Designing a minibinder against shikimate kinase from Gudongella

This site poses a mixed chemical problem. A binder has to cover a helix on which charged and nonpolar side chains sit side by side, and it also has to deal with a neighbouring strand whose backbone offers hydrogen-bonding partners. The target was shikimate kinase from Gudongella, possibly just one domain of it, and the starting point was a 63-residue minibinder.

Target sequence: MKNIVLIGMSGVGKSVKGRFLAKNMGWRFLDTDKMISDEMGMTIEEIFEKYGEPYFREKEKEILRAAMSGENTVISTGGGIILDPENVKLMKEQGIVFFLHGSIDSIASNIESSSIARPLLAGDGELRDRIERLYRSREALYYSSCHMAIHLDGMTRSEFSRKIKDSYRKLLTC

Starting binder: MSESERYVRRVLRFLRRRYFSDSFELDEELREVLDAAARAIKNGSDDDLDRLRRALNRFLKSR

The predicted pose of the binder on its target:
């Protein structure tokens, strides 16, 4: 069956919710950022520091091709996956793409409780404002790149999984 | 901010108020608006703004 692809801001819960969904479906779960860092033996922050963002984006493109090559897989993607139109084309050709959206406050809370540094959110000023600015710069791309947008506020993991499965079945028949 | 940035922000604010508060499936007309908006943010050319205006008109007629 066609893959399920999750796009959206870092910190929105793609990996946690995607892993739960994959388990419920009996599918594989892949996280493109984890695949990159495992392959390189480095954190995403270290890759940005040593090699820069353009290098990371080429690695991201390569990893996405590998992740999308199979079937019956839930794929959680990095927040910037949609910046390259070739990535969007591949995801739509070989998967059904869901944009996961949550409140800026919940995204900020998740990031603050995480030990994972996020290079594109580094800087002075309040984290919430930096997250909002990054989101607004990508908002149109997220929506234009997906088959369906999912509003996460107030949704449990079980409700999320049911919503995705019902929507996926409908989108396959279209 | 530039005139093109102001126009794109107005379009996105309009869509946010009407469509982005819930889960929804993207249809072709809305996708065309959002794709044109994304290109206008990146490039800011008069051609990109014209594409956005035309896409928005088609979208509004489709509702």
């Amino acid at each position: 069956m066609k893959n399920i692809v999750l796009i959206g801001m870092s910190g929105v819960g793609k990996s946690v919710k995607g892993r739960f969904l994959a388990k419920n479906m009996g599918w594989r779960f892949l996280d493109t950022d984890k695949m990159i860092s495992d392959e390189m033996g480095m954190t995403i922050e270290e890759i940005f520091e040593k090699y820069g963002e353009p290098y990371f984006r080429e690695k991201e493109k390569e990893i996405l091709r590998a992740a999308m090559s199979g079937e019956n897989t839930v794929i959680s993607t990095g927040g910037g996956i949609i910046l390259d139109p070739e990535n969007v084309k591949l995801m739509k050709e070989q998967g059904i793409v869901f944009f996961l959206h949550g409140s800026i406050d919940s995204i900020a809370s998740n990031i603050e409780s995480s030990s994972i540094a996020r290079p594109l959110l580094a800087g002075d000023g309040e984290l919430r404002d930096r997250i909002e600015r990054l989101y607004r710069s990508r908002e149109a791309l997220y929506y234009s790149s997906c088959h369906m947008a999912i509003h996460l506020d107030g949704m449990t993991r079980s409700e999320f999984s049911r919503k995705i499965k019902d929507s996926y079945r409908k989108l396959l028949t279209c | 901010m530039s005139e093109s940035e102001r126009y794109v922000r107005r379009v996105l604010r309009f869509l946010r108020r009407r469509y982005f508060s819930d889960s929804f499936e993207l249809d072709e007309e809305l996708r065309e608006v959002l794709d044109a908006a994304a290109r206008a943010i990146k490039n800011g050319s008069d051609d990109d703004l014209d594409r956005l205006r035309r896409a928005l008109n088609r979208f509004l007629k489709s509702r």

None of these binders was made or assayed, so every structure and binding effect here is a prediction.

The binder approached the site with its first helix (R16), its second helix (R31, L34, A38) and the loop between them (F20, S23, F24, E25, L26). Residues numbered 92 or higher below belong to the target, and all lower numbers belong to the binder. Each variant was built on, and compared with, the best design so far, which I call the template.

1. The first variant was F20→N/R31→G. In the loop, F20 had rested against target E139 and Y143, while R31 in the second helix hydrogen-bonded to the backbone of C146, close to the like-charged K92. The variant came out far behind in the prediction and was dropped. No reliable binding mode emerged for it. Losing an aromatic contact and putting a flexible glycine into a helix could each have done harm, and their effects could not be separated.

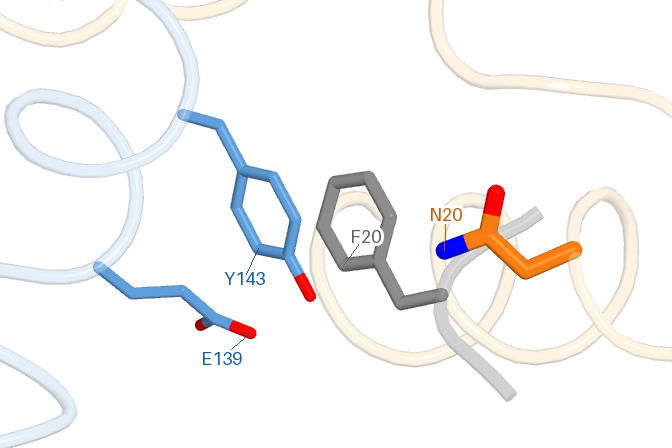
F20→N near target E139 and Y143, with the variant overlaid on the earlier pose; in the close-ups the old side chain is gray, the new one orange and the target's residues blue. These views use one predicted model apiece and draw its polar contacts as dashes; a bond that most other predictions lack is treated as absent in the text.

2. L34→M changed a second-helix leucine that lay against target Y143 and S144. Predicted affinity increased greatly, and this became the template. Methionine kept both contacts and also reached A140, while binder L26 picked up a contact with M148. A longer, unbranched side chain probably fitted along this face of the target helix better than the forked end of leucine.

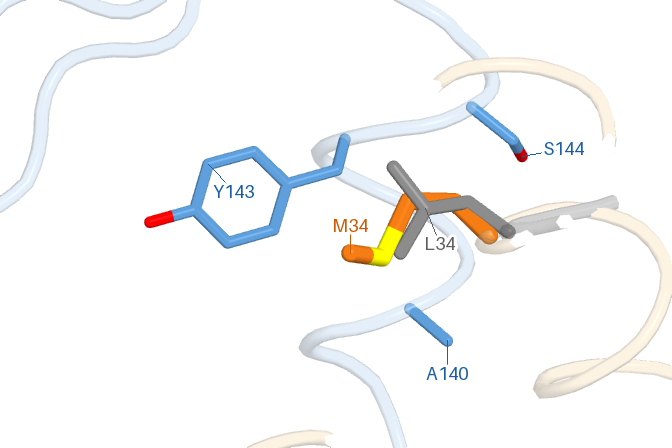
L34→M with target A140, Y143 and S144.

3. R16→M/F24→Q altered both the first helix and the loop. R16 had formed a salt bridge with target E139, and F24 had covered Y143 and A149 while pairing its backbone with that of A149. The combination was predicted to be strongly deleterious, so the template stayed. The variant could not be placed on the target with confidence. It had given up a charge pair and made a hydrophobic position polar, and either change might have been responsible.

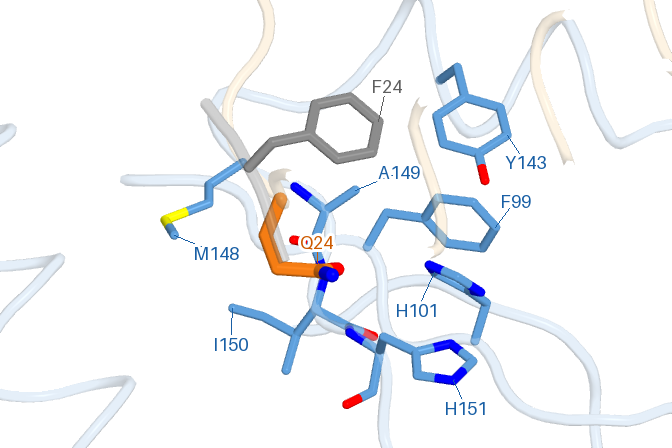
F24→Q, overlaid on the earlier pose, among target residues including Y143, M148, A149 and I150.

4. E25→R/M34→R put arginines where loop residue E25 had touched target L171 and where M34 had lain across A140, Y143 and S144. In the prediction it fell far behind, and neither substitution was kept. There was no trustworthy pose to inspect. A charge at 34 would plausibly be hard to bury, and one at 25 might be repelled by target K170, but neither was tested alone.

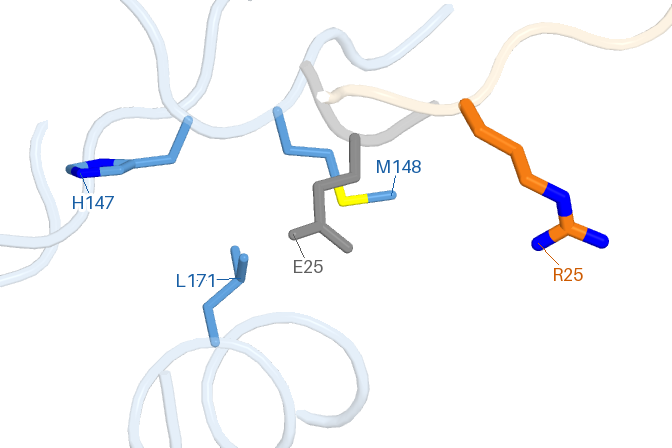
E25→R, overlaid on the earlier pose, beside target H147, M148 and L171.

5. D35→L replaced an aspartate in the second helix that only grazed target S144. This was predicted to be essentially neutral, and the template was unchanged. The leucine did make fuller contact with S144. A small polar residue at the edge of the interface presumably offered little hydrophobic surface to bury.

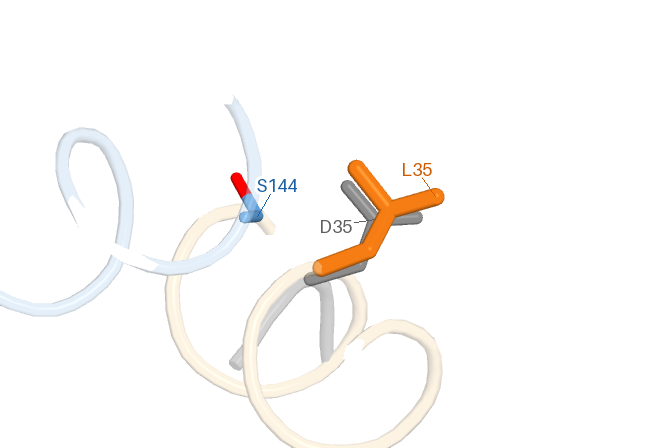
D35→L next to target S144.

6. L26→M concerned a loop residue that sat against target C146 and M148 and shared a backbone hydrogen bond with H147. The variant came out ahead in the prediction and took over as the template. Methionine preserved the hydrogen bond and the C146 contact, and exchanged M148 for Y143 and H147. Its flexibility may have let it reach the tyrosine without pulling the loop backbone out of place.

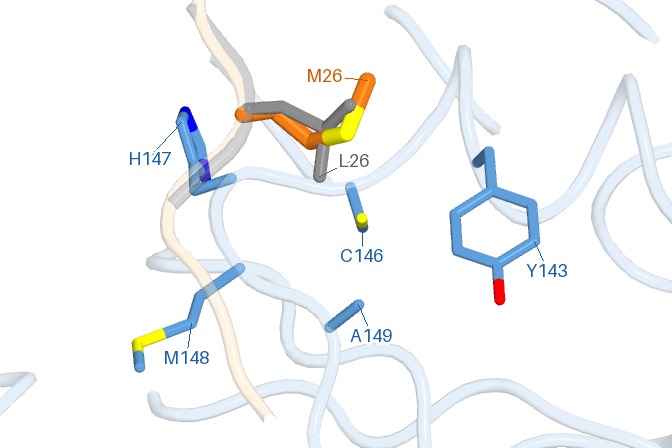
L26→M with target Y143, C146, H147, M148 and A149.

7. L12→F enlarged a first-helix residue that had only brushed target E139. Predicted affinity decreased, so leucine was retained. The new ring lay against E139, A140 and Y143, but binder R16 lost its packing against R136 and E139, and A38 lost contact with A140. The ring seems to have won its place by disturbing neighbours that were already well seated.

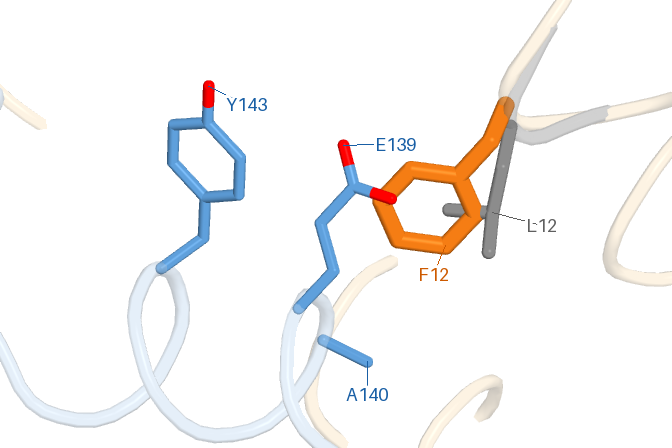
L12→F facing target E139, A140 and Y143.

8. M34→G removed the side chain that spanned target A140, Y143 and S144. The predicted effect was severely deleterious, and M34 stayed. No convincing complex was obtained. Glycine would leave that surface uncovered and could also weaken the binder's second helix. Because this was a single substitution, it showed directly how much the prediction depended on position 34.

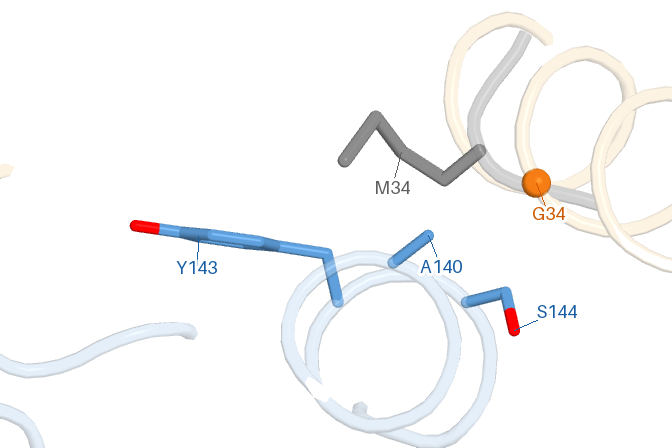
M34→G, overlaid on the earlier pose, opposite target A140, Y143 and S144.

9. F20→V/M34→V changed two residues that both touched target Y143, with M34 also contacting A140 and S144. Predicted affinity decreased sharply and the variant was discarded. Its binding mode was too uncertain to interpret. Valine is hydrophobic but short and branched next to the backbone, so it may have lacked the reach needed at one or both positions.

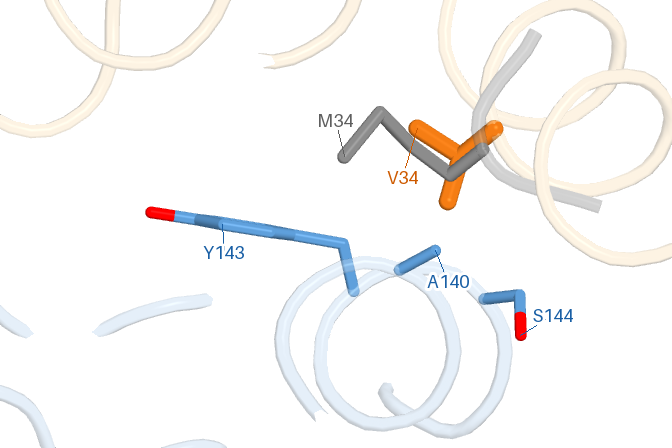
M34→V with target A140, Y143 and S144.

10. R16→F replaced the arginine that lay against target R136 and E139, forming a salt bridge with the glutamate despite the nearby positive charge. The variant finished well behind the template in the prediction and was not kept. Phenylalanine made contact with E139 and Y143 but could not pair with the carboxylate. The salt bridge was apparently worth more than the new packing and any relief of repulsion from R136.

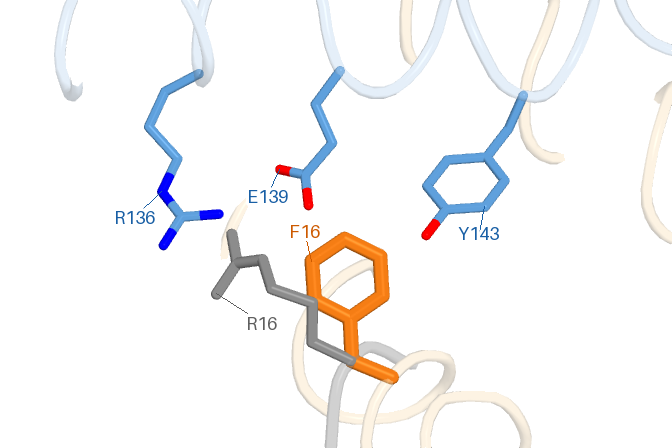
R16→F near target R136, E139 and Y143.

11. F20→L/S23→G made two changes in the loop. F20 had contacted target Y143, and S23 had rested on I150 and hydrogen-bonded to the backbone of H151. Together they were predicted to be highly deleterious, leaving the template as it was. L20 still touched Y143, but G23 lost both of the serine's contacts and formed a backbone hydrogen bond with A149. Binder R16 also lost its packing against R136 and E139, while R9 came to touch R136. This suggested that the loop had shifted along the strand and disturbed the first helix, though neither substitution was isolated.

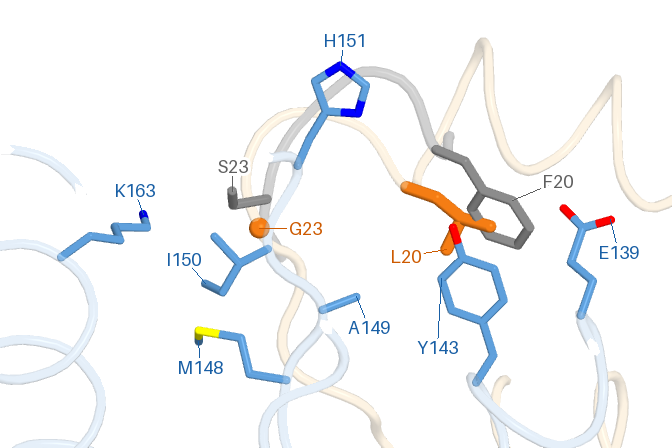
S23→G/F20→L with target residues including Y143, A149, I150 and H151.

12. R16→M, this time alone, exchanged the arginine that touched target R136 and paired with E139 for an uncharged chain of similar shape. Predicted affinity decreased by a wide margin, and R16 remained. Methionine lay against E139 and Y143, as phenylalanine had, and binder R9 gained a contact with R136. Length and flexibility did not make up for the change, which again pointed to the missing charge.

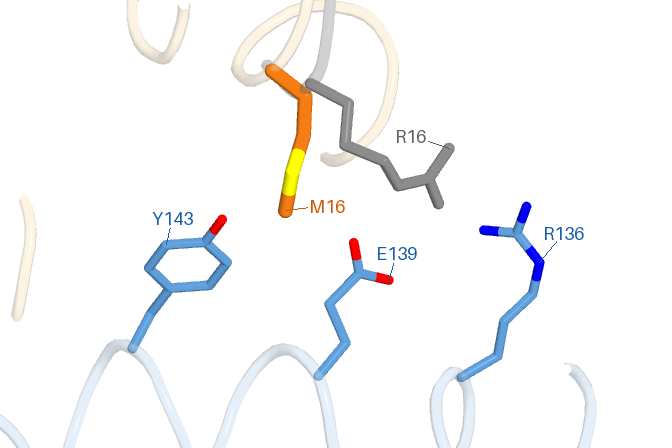
R16→M near target R136, E139 and Y143.

13. S21→G/F24→L modified the loop, where S21 made only glancing contact with target H151 and F24 covered Y143 and A149 while hydrogen-bonding to the A149 backbone. The pair was predicted to be beneficial and was carried forward in the new template. G21 stayed marginal to the interface, and L24 kept the backbone bond but lost the ring's packing. The contacts did not explain the gain. Glycine may have eased a turn, or leucine may have relieved crowding, but neither could be credited individually.

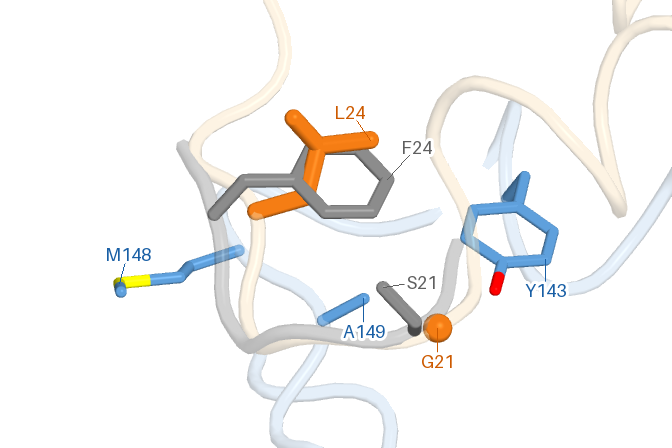
F24→L/S21→G with target Y143, M148 and A149.

14. E25→S shortened a loop residue that, in this template, formed a salt bridge with target K170 and leaned on L171. It came out a long way behind in the prediction and was set aside. The variant had no dependable pose. Serine offers neither the charge nor the reach of glutamate, so it probably lost both interactions at once.

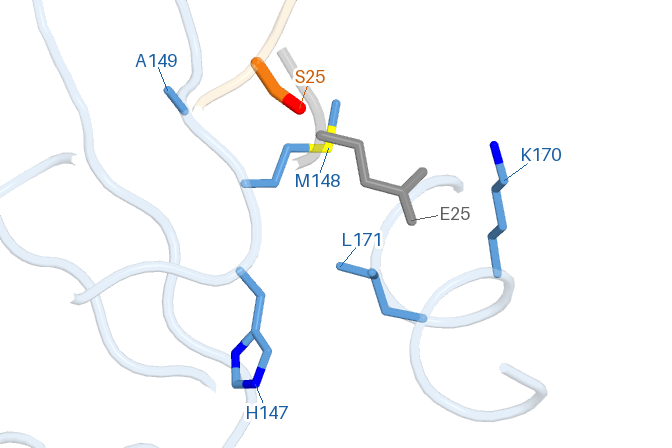
E25→S, overlaid on the earlier pose, near target residues including M148, K170 and L171.

15. R16→S put a small polar residue in place of the arginine that lay against target E139 and formed a salt bridge with it. Again there was a large decrease in predicted affinity, and the template was retained. Serine made no consistent contact with the target. Aromatic, flexible nonpolar and small polar replacements had now all fared poorly, consistent with a need for a positive charge that can reach E139.

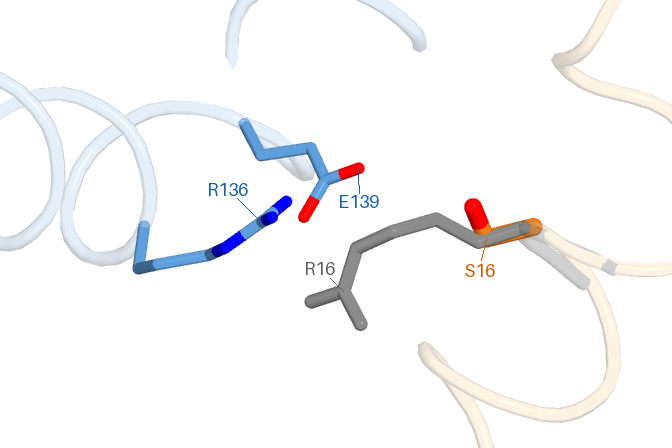
R16→S opposite target R136 and E139.

16. F20→L/L24→F swapped the side chains of two loop positions. F20 had touched target Y143, and L24 had contributed a backbone hydrogen bond to A149. The swap came out about level in the prediction and was not adopted. L20 held on to Y143, while F24 kept the backbone bond and regained its contacts with Y143 and A149. Either both positions tolerated both residues or the effects cancelled. Leucine being acceptable at 20 here made S23→G the likelier cause of the loss in variant 11.

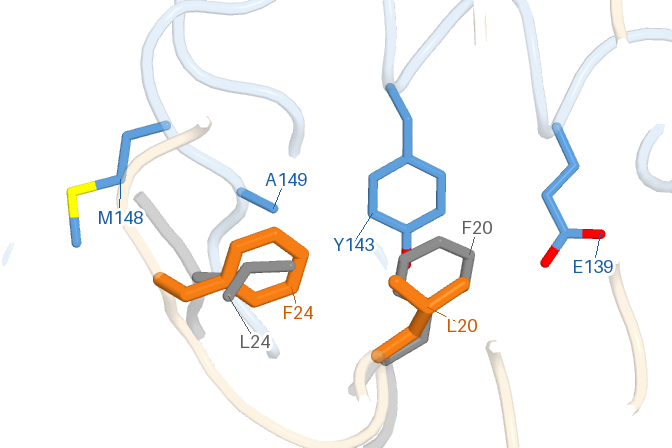
L24→F/F20→L with target E139, Y143, M148 and A149.

17. E25→L/I41→V replaced the glutamate that paired with target K170 and touched L171, along with a second-helix isoleucine that skimmed R136, S137 and A140. Predicted affinity was about unchanged, so the template stood. L25 settled against M148, and V41 only brushed S137. Elsewhere, binder R9 gained contact with R136 and L12 with E139, while M34 lost A140. The hydrogen bond to the H151 backbone passed from binder S23 to the backbone of D22. The K170 salt bridge was therefore dispensable in this setting, perhaps because leucine, unlike serine, was large enough to find other packing.

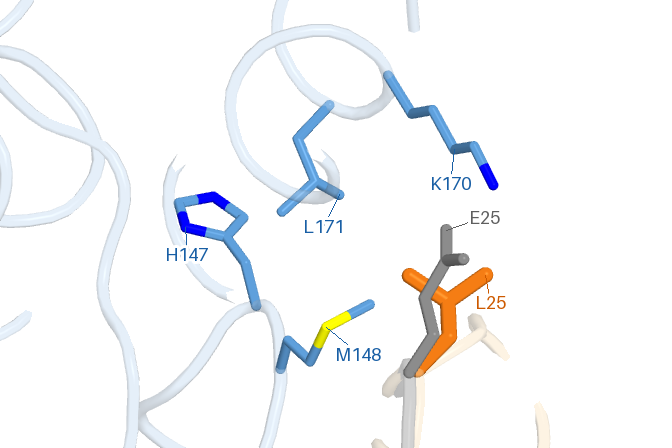
E25→L with target H147, M148, K170 and L171.

The best design overall was variant 13, which carried S21→G/F24→L/L26→M/L34→M. It came out far ahead of the starting binder in the prediction, with a confidently modelled interface.

Final binder: MSESERYVRRVLRFLRRRYFGDSLEMDEELREVMDAAARAIKNGSDDDLDRLRRALNRFLKSR

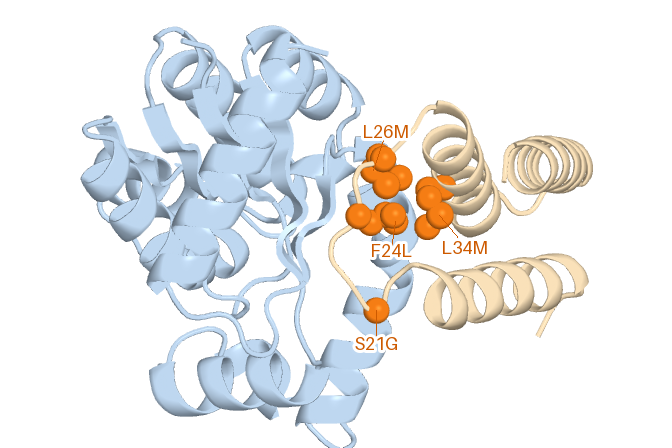
The whole final complex, with the target in pale blue, the binder in pale orange and the side chains that differ from the start as orange spheres.

For this target, the predictions favored hydrophobic side chains gathered around Y143, supplied by binder positions 20, 26 and 34. Methionine did better than leucine at both 26 and 34, and at 34 it also covered A140 and S144, with binder A38 lying against A140 and L141. Positions 20 and 24 accepted phenylalanine or leucine in the combinations tried. On the first helix, the predictions favored arginine at 16, paired with E139 even with R136 close by.

Along the target's strand and the loop leading into it, the favored design made hydrogen bonds from S23 to the backbone of H151 and from the backbones of 24 and 26 to those of A149 and H147. Position 25 appeared to need enough side chain to engage the target, either glutamate reaching K170 and L171 or, in one double variant, leucine against M148.

The predictions argued against removing the charge at 16, stripping 34 to glycine, shrinking 25 to serine and crowding 12 with phenylalanine. Valine or asparagine at 20, glycine at 23 or 31, glutamine at 24, arginine at 25, and valine or arginine at 34 were also suspect, although each appeared only alongside another substitution. Extra contact alone was a poor guide, since it brought no predicted gain at 35 and came with a loss at 12.